The target was a thioredoxin-like fold domain-containing protein from Marinobacter sp. ELB17: MVGGAVFGPTVKRVLDTDPDIDAVRNMESPRELQDAYYELVKGLPAIVQGSGPRHIYVMFDPNCPVCHTYYSQVSNDVASGRVTVHWLPAIIFADQRSSLTVSAALAASVNSDDGGVGMLKRVMTEPGFINAIDQSDRVPALTPFMEPVLKNTAVMAMAKAETPLLIFQTSEGGLSISGGIPVGGYIGTIGAKNP

We started from this 92-residue minibinder: MSREQREIKRRIRRELREAAEDLPGDSTFDEIFALIMEVLRRNGVDLFPEDDDDDDEEERRRRREDFAIFLNLLRDELRELLYLFLRRRRRR

Co-folded model of the target and the binder:
């Protein structure tokens, strides 16, 4: 038996990985796969920033400059009460040890008194803080959190291995997944729980 | 990249398909992910390299290659497998 038979042409075609046919992003996947994927994403421990009714899940790598830019931009929407951002540390830069160690520190910080919000801010805005974490003698204590980071990375890569990866449910009920900083006006498309 | 990397990928793919045949139908995503990580480790794809603070360019290159194998497998092989497990857990 039979690895080939399980992944025969019929199964491969259903799950075709052409980037432009990204099944969830292009709305061509069965709705049940979209729902299952979104439930998987929602179940990942995250640093929760803000309390607004529109929820955005963001997969990011601490060393990604576009992620730093997005943090600064979306923090305005957090401060104005429009969104809650759920930050999920992951890895896109395989040659940067600090992508793993700092993501692990961020994953561990979910358990802290502020849920990791302070550490996230320093990672995203304070020059040198990434290196300070990576050089710390506390890195060995982060080992239990490295596998959760790889799990986040796997979940990201099921859709698209790109950071920042933004995942949210639209007001129409579908799932939006996009990499990079969105074109303006996207926040209005996010489904909100009426206050 | 290399012939060796392609051979490692083929072996991992085979082992994952074989292991998936033996998984209970009620396996959780975490259990499936742990199996994937174990198969990768057994085949020398080490995503948790030892803490080595020497400035070793060849070590950094090797880590990039291992992670590229991981991401490639996720996009082209493991994504398909994970979606199959997600569909299997859906009630009839």

Nobody measured binding here; every structure and outcome you will see was computed.

The site centred on a target helix bearing M146, E147, L150, K151, A154 and M158, flanked by the target's L33 and L40 and by its loop around I91, A94 and D95. The binder met it mainly with its second and third helices and the loop between them. Substitutions always refer to the binder, and each candidate was made from, and compared with, the best design so far.

## Candidate 1

We began with D55→E, at a loop aspartate with no lasting target contact. Afterwards, the binder was predicted to hold on about as tightly as before, so we kept the starting design. The binder repositioned, but E55 also found no partner, which probably left its extra length little to do.

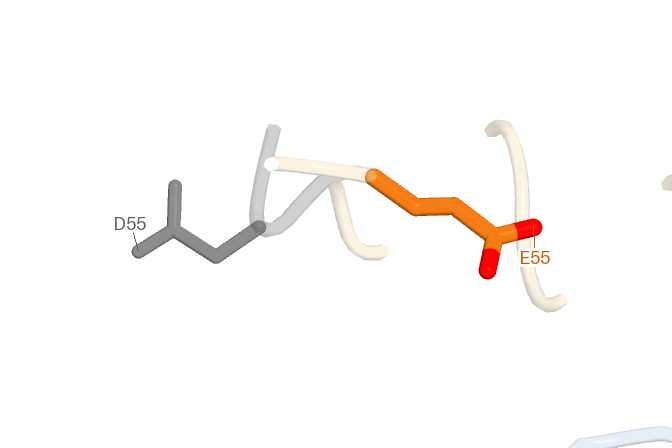
D55→E, with the old binder laid onto the new pose and no target residue near enough to draw; close-ups show old side chains in gray, new ones in orange and target residues in blue. In every panel, a dashed line is a polar contact in that particular model; the discussion ignores those that don't recur across predictions.

## Candidate 2

Next came F29→E/F48→I. F29, in helix 2, lay against the target's L40, K151 and V155, and F48, in the loop, against its M146, E147 and L150. The pair disfavored predicted binding and was dropped. No reliable placement of the binder emerged. Burying a charge at position 29 could have been costly, but this candidate could not separate the substitutions.

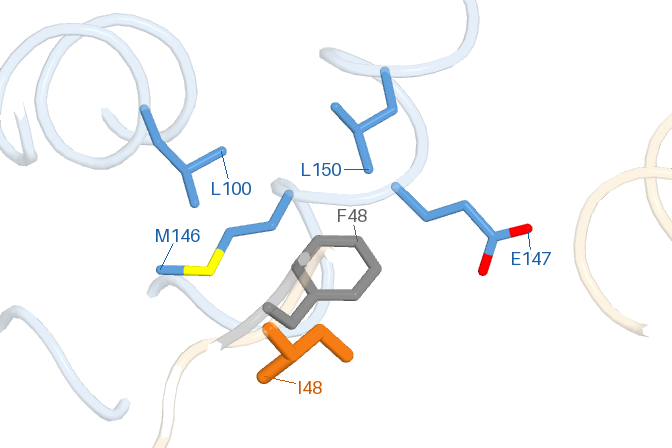
F48→I, with the variant laid onto the earlier pose beside the target's L100, M146, E147 and L150.

## Candidate 3

Then came F48→I alone, replacing the same ring beside the target's M146, E147 and L150. Here was the call: predicted binding was up, and we carried it forward. I48 rested on the target's M146, and the binder resettled, bringing its L86 against the target's A36. A smaller hydrophobic side chain may have allowed a better fit. That also pointed to F29→E as the likely trouble in the previous pair.

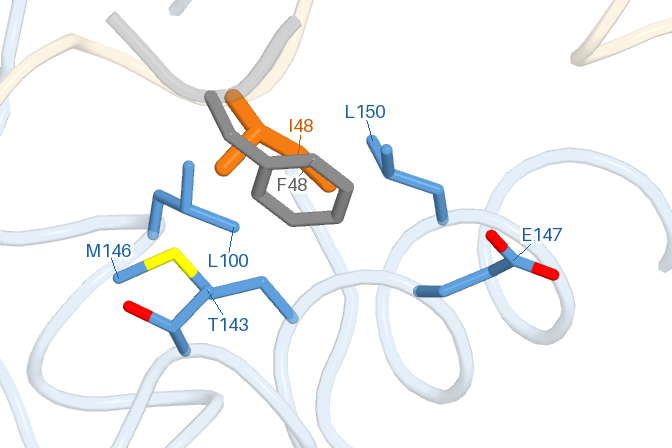
F48→I near the target's L100, T143, M146, E147 and L150.

## Candidate 4

F29→I replaced a ring that now spanned the target's L40, K151, V155 and M158. The binder was predicted to grip more loosely than the best design so far, so F29 stayed. Of those partners, isoleucine kept only L40. Taken with the glutamate, this suggested that the patch needed a side chain both nonpolar and broad.

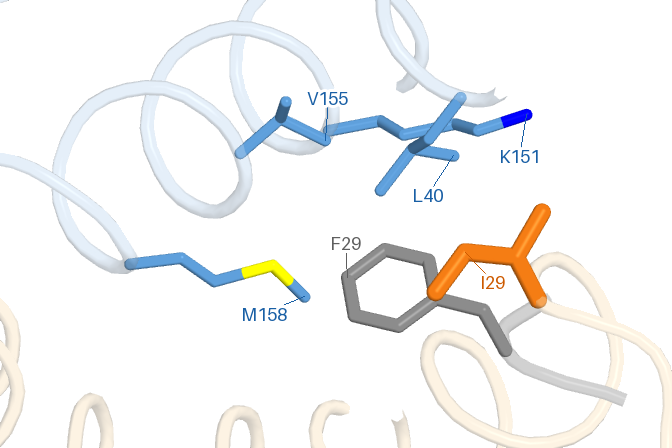
F29→I among the target's L40, K151, V155 and M158.

## Candidate 5

In helix 3 we had F70→H/E77→H. F70 touched the target's L150 and T153, and E77 its G3. Together they disfavored modelled binding and were discarded. Neither histidine held a contact, and the binder's L74 and L86 lost theirs as it moved, despite gains elsewhere. A polar ring may have suited the target's L150 poorly, though either substitution could have been responsible.

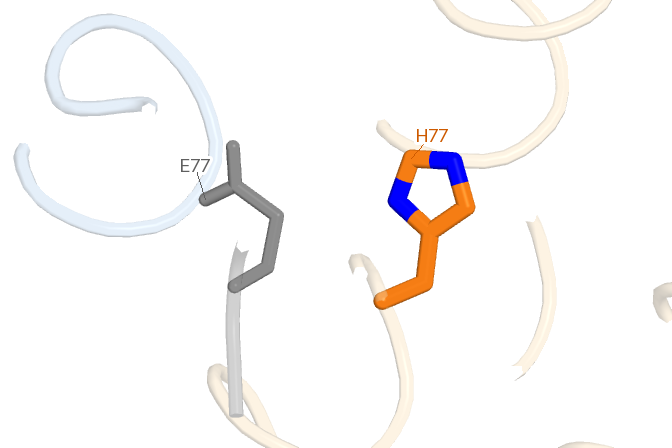
E77→H, with the old binder laid onto the new pose and no target residue within drawing range.

## Candidate 6

L47→W changed a loop leucine resting on the target's L150. The call was that predicted binding went down, and we kept leucine. Tryptophan reached the target's M146 as well as L150, but the binder moved, and its R17, R64 and F70 lost contact with the target's T10, D95 and T153, respectively. The bulky ring seemed to gain locally while unsettling the wider interface.

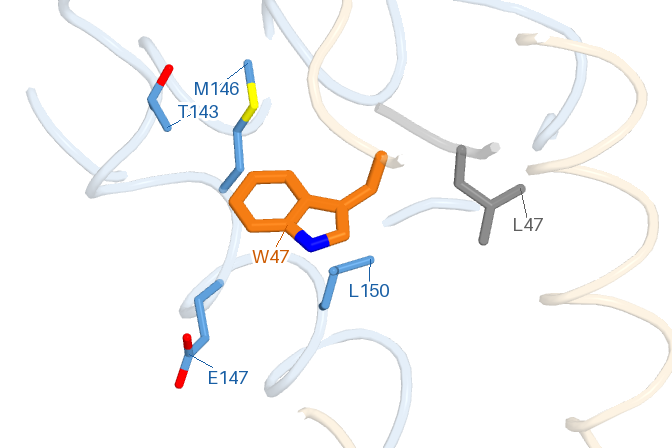
L47→W beside the target's T143, M146, E147 and L150.

## Candidate 7

D51→P replaced a loop aspartate that by now had no regular partner on the target. The binder was then predicted to hold on more tightly, and this became the best design so far. P51 sat against the target's P140. Proline offers a small nonpolar ring and restricts the backbone, and either might have helped, even though the new arrangement brought the binder's D55 near the target's like-charged D134.

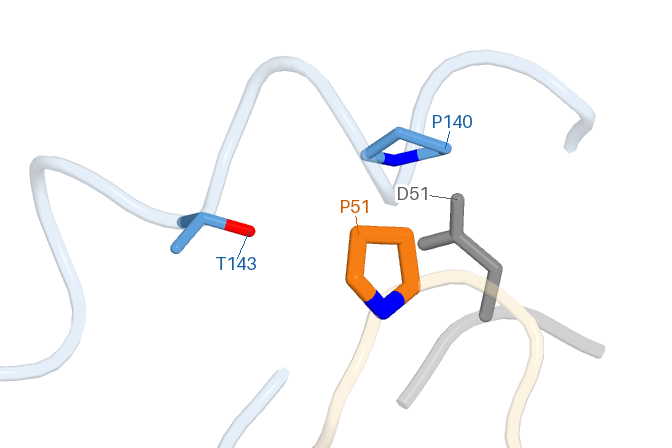
D51→P next to the target's P140 and T143.

## Candidate 8

R17→H took us to helix 1, where arginine hydrogen-bonded to the backbone of the target's F7 and touched its T10. Its influence on predicted binding was neutral, and it was not kept. Histidine only grazed the target's V6 and F7, so the arginine's contacts were probably dispensable.

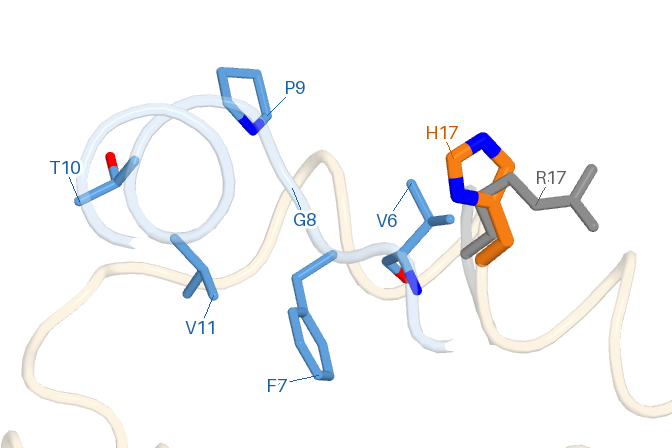
R17→H alongside the target's V6 through V11.

## Candidate 9

Back in helix 3 came L74→M/R79→E. L74 touched the target's A154 and A157, while R79 leaned on its M158 and hydrogen-bonded to that residue's backbone. The computed verdict was that binding went up, and both were carried forward.

M74 kept the target's A154, and E79 had no persistent partner. As the binder resettled, its F70 met the target's A154, its L78 met M158, and its D55 left the target's D134. The gain may have come from this rearrangement, but we could credit neither substitution alone.

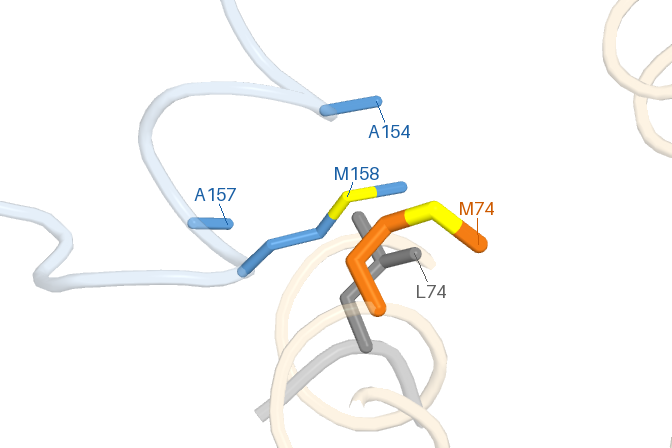
L74→M facing the target's A154, A157 and M158.

## Candidate 10

Next was D30→N/L71→F. D30, in helix 2, formed a salt bridge with the target's K151, and L71, in helix 3, brushed its T153 and A157. The predicted hold was about as tight as before, and neither was adopted. N30 hydrogen-bonded to the same lysine and F71 settled on the target's T153, but the binder's F70 lost the target's L150. Gains and losses may have cancelled.

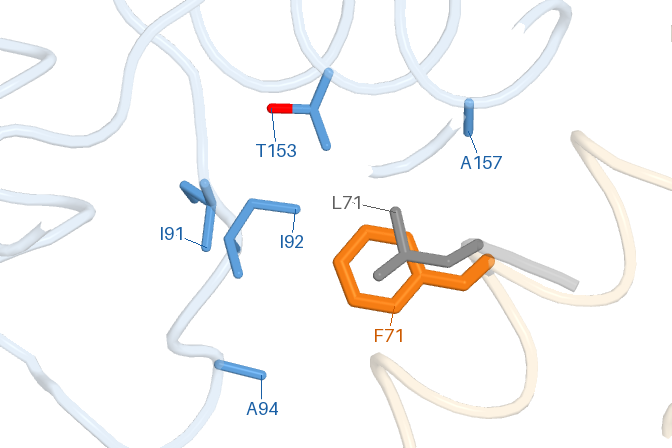
L71→F near the target's I91, I92, A94, T153 and A157.

## Candidate 11

In A34→V/F70→V, the helix 2 alanine had only skimmed the target's E147, whereas F70 covered its L150, T153 and A154. The pair strongly disfavored predicted binding and was discarded. The binder moved, and neither valine maintained a contact. Like histidine earlier, valine probably failed to replace the broad nonpolar ring at position 70, although both times a second substitution clouded the reading.

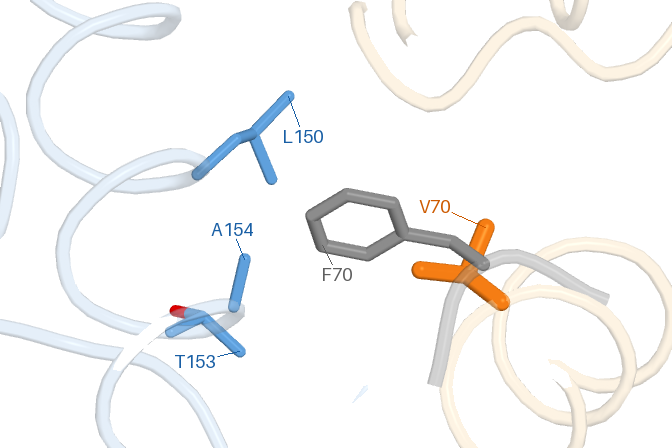
F70→V opposite the target's L150, T153 and A154.

## Candidate 12

F67→W enlarged a helix 3 ring lying against the target's I91, A94, L150 and T153. This time the call was down for predicted binding, so F67 stayed. Tryptophan lost the target's T153, and the binder's displacement broke salt bridges from its R64 and R91 to the target's D95 and D20. The double ring was probably too bulky here.

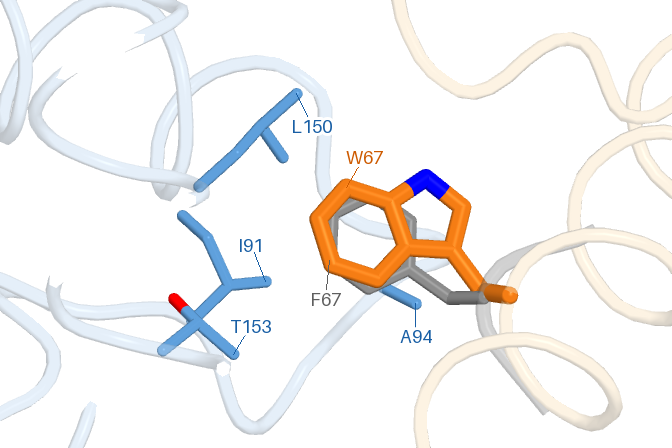
F67→W among the target's I91, A94, L150 and T153.

## Candidate 13

L71→I/L82→F changed two lightly engaged helix 3 leucines, L71 near the target's T153 and A157, and L82 near its L33. The binder was predicted to hold on more tightly than the best design so far, and took its place.

I71 remained marginal, but F82 lay against the target's A36, L40 and M158. The binder's R75 and Y83 also gained the target's A157 and L33. A ring filling that hydrophobic patch was a plausible explanation, though it was never tested alone.

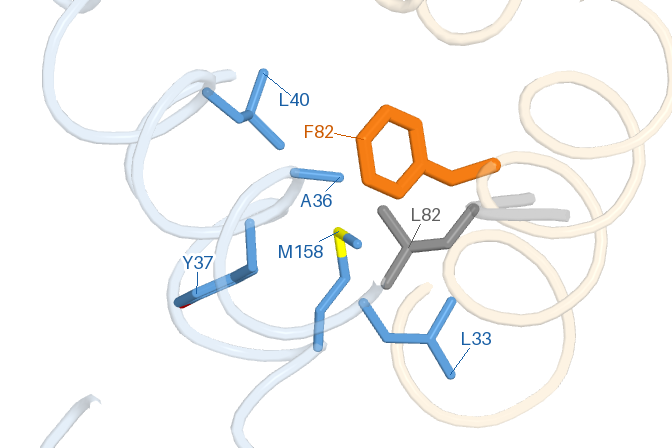
L82→F among the target's L33, A36, Y37, L40 and M158.

## Candidate 14

F67→Y added a hydroxyl to the ring now touching the target's I91, I92, A94 and T153. The effect on modelled binding was neutral, and we kept phenylalanine. Tyrosine hydrogen-bonded to the backbone of the target's I91 but gave up T153. Set beside tryptophan, this suggested that a single ring fitted, with or without a hydroxyl.

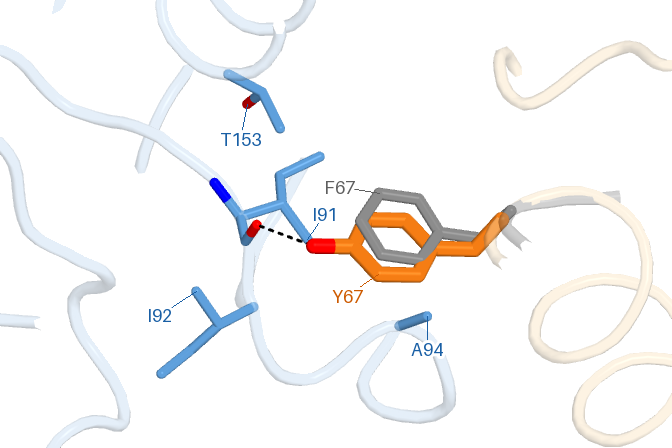
Y67 and the earlier F67 overlaid in the new pose, near the target's I91, I92, A94 and T153.

## Candidate 15

Then came D54→E/Y83→A. D54, in the loop, had no stable target contact, while Y83, in helix 3, rested on the target's L33. Predicted binding came out flat, and neither was retained. E54 stayed unengaged and A83 scarcely reached that leucine, so the tyrosine ring apparently contributed little.

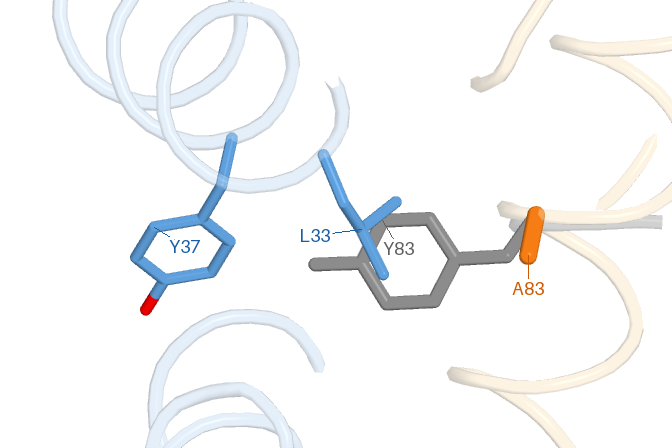
Y83→A beside the target's L33 and Y37.

## Candidate 16

N72→E/R75→K changed helix 3 at an asparagine with no lasting partner and an arginine touching the target's A157. The binder was expected to hold about as tightly as before, so we moved on without them. E72 found no partner, and K75 touched the target's A157 and K160. Lysine's long chain probably stood in for arginine's.

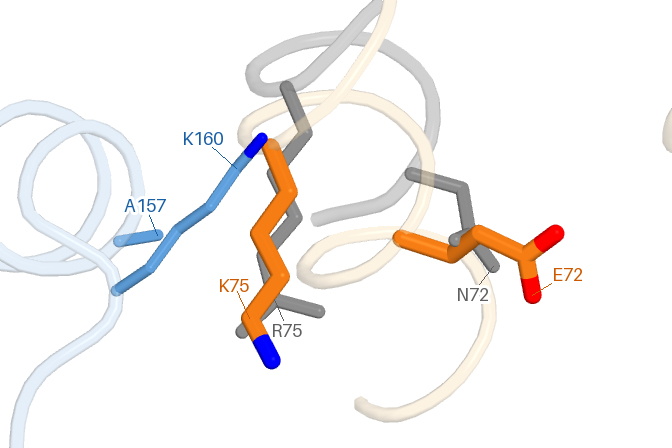
R75→K and N72→E, with the target's A157 and K160.

## Candidate 17

R64→K/R87→H replaced helix 3 arginines, R64 salt-bridged to the target's D95 and R87 touching its E28. The pair had a neutral influence on predicted binding and was left behind. K64 touched the target's A94 and D95 without the salt bridge, and H87 met its V24. Neither original contact seemed essential.

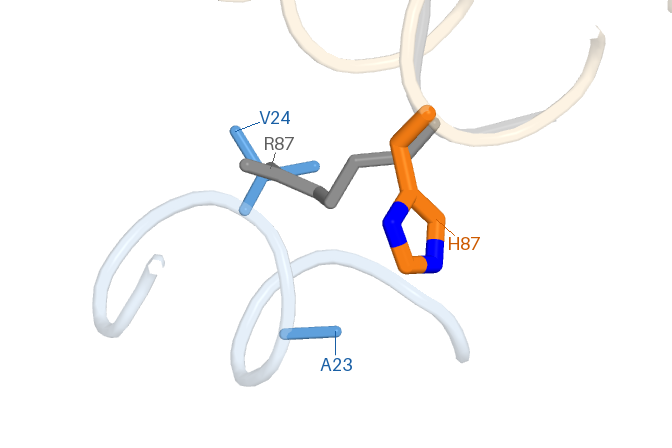
R87→H, with the old binder laid onto the new pose, near the target's A23 and V24.

## Candidate 18

F82→K/R90→W changed the helix 3 ring on the target's A36, L40 and M158, and the arginine salt-bridged to its E32. Here was the call: predicted binding was down, and the pair was dropped. K82 merely brushed the target's M158, W90 held no contact, and the binder's L78, Y83 and L86 lost contacts too. Putting a charge on a hydrophobic patch, losing the salt bridge, or both could have explained it.

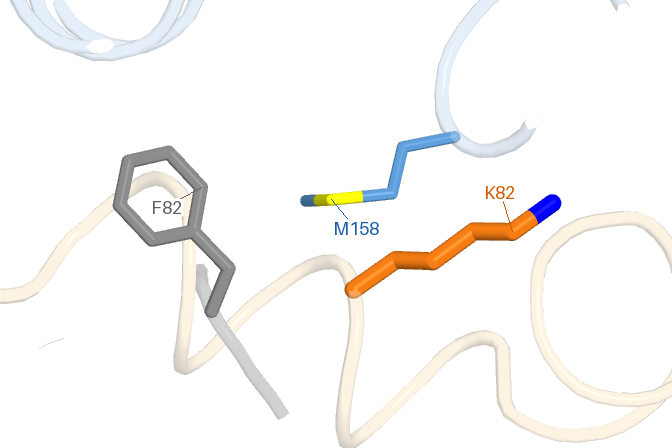
F82→K, with the old binder laid onto the new pose, beside the target's M158.

## What the target wanted

The best design overall was candidate 13, carrying F48→I/D51→P/L71→I/L74→M/R79→E/L82→F: MSREQREIKRRIRRELREAAEDLPGDSTFDEIFALIMEVLRRNGVDLIPEPDDDDDEEERRRRREDFAIFINLMRDELEELFYLFLRRRRRR

Its predicted binding was far better than the start's, and its interface was modelled with confidence.

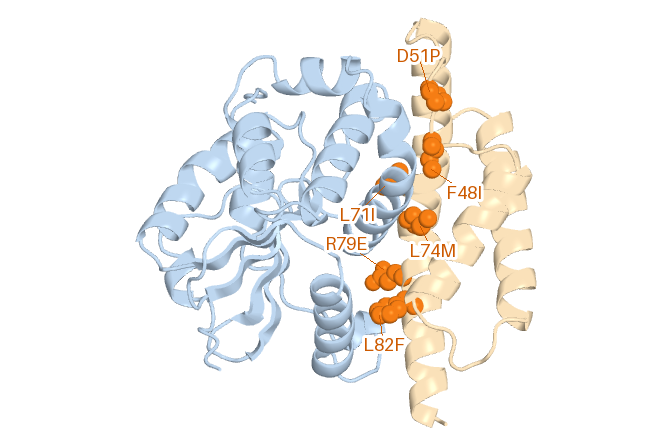
The final complex, with the target pale blue, the binder pale orange and the side chains that differ from the start as orange spheres.

So what did the predictions favor? Chiefly, they favored broad nonpolar coverage by the binder's phenylalanines: F29 on the target's L40 and V155, F67 on its I91 loop, F70 on L150 and T153, and F82 on A36, L40 and M158. Tyrosine also served at 67, and the evidence at 70 and 82 came only from paired substitutions. The binder's F33, M74 and L78 completed the cover around the target's A154. In the binder's loop, modest side chains did best: L47 and I48 by the target's L150, and P51 on its P140.

The binder's D30, R64, E79 and R90 formed salt bridges with the target's K151, D95, K160 and E32, although those at 30 and 64 appeared replaceable. The predictions argued against tryptophan at binder positions 47 and 67, and against smaller or polar replacements for the rings at 29, 70 and 82.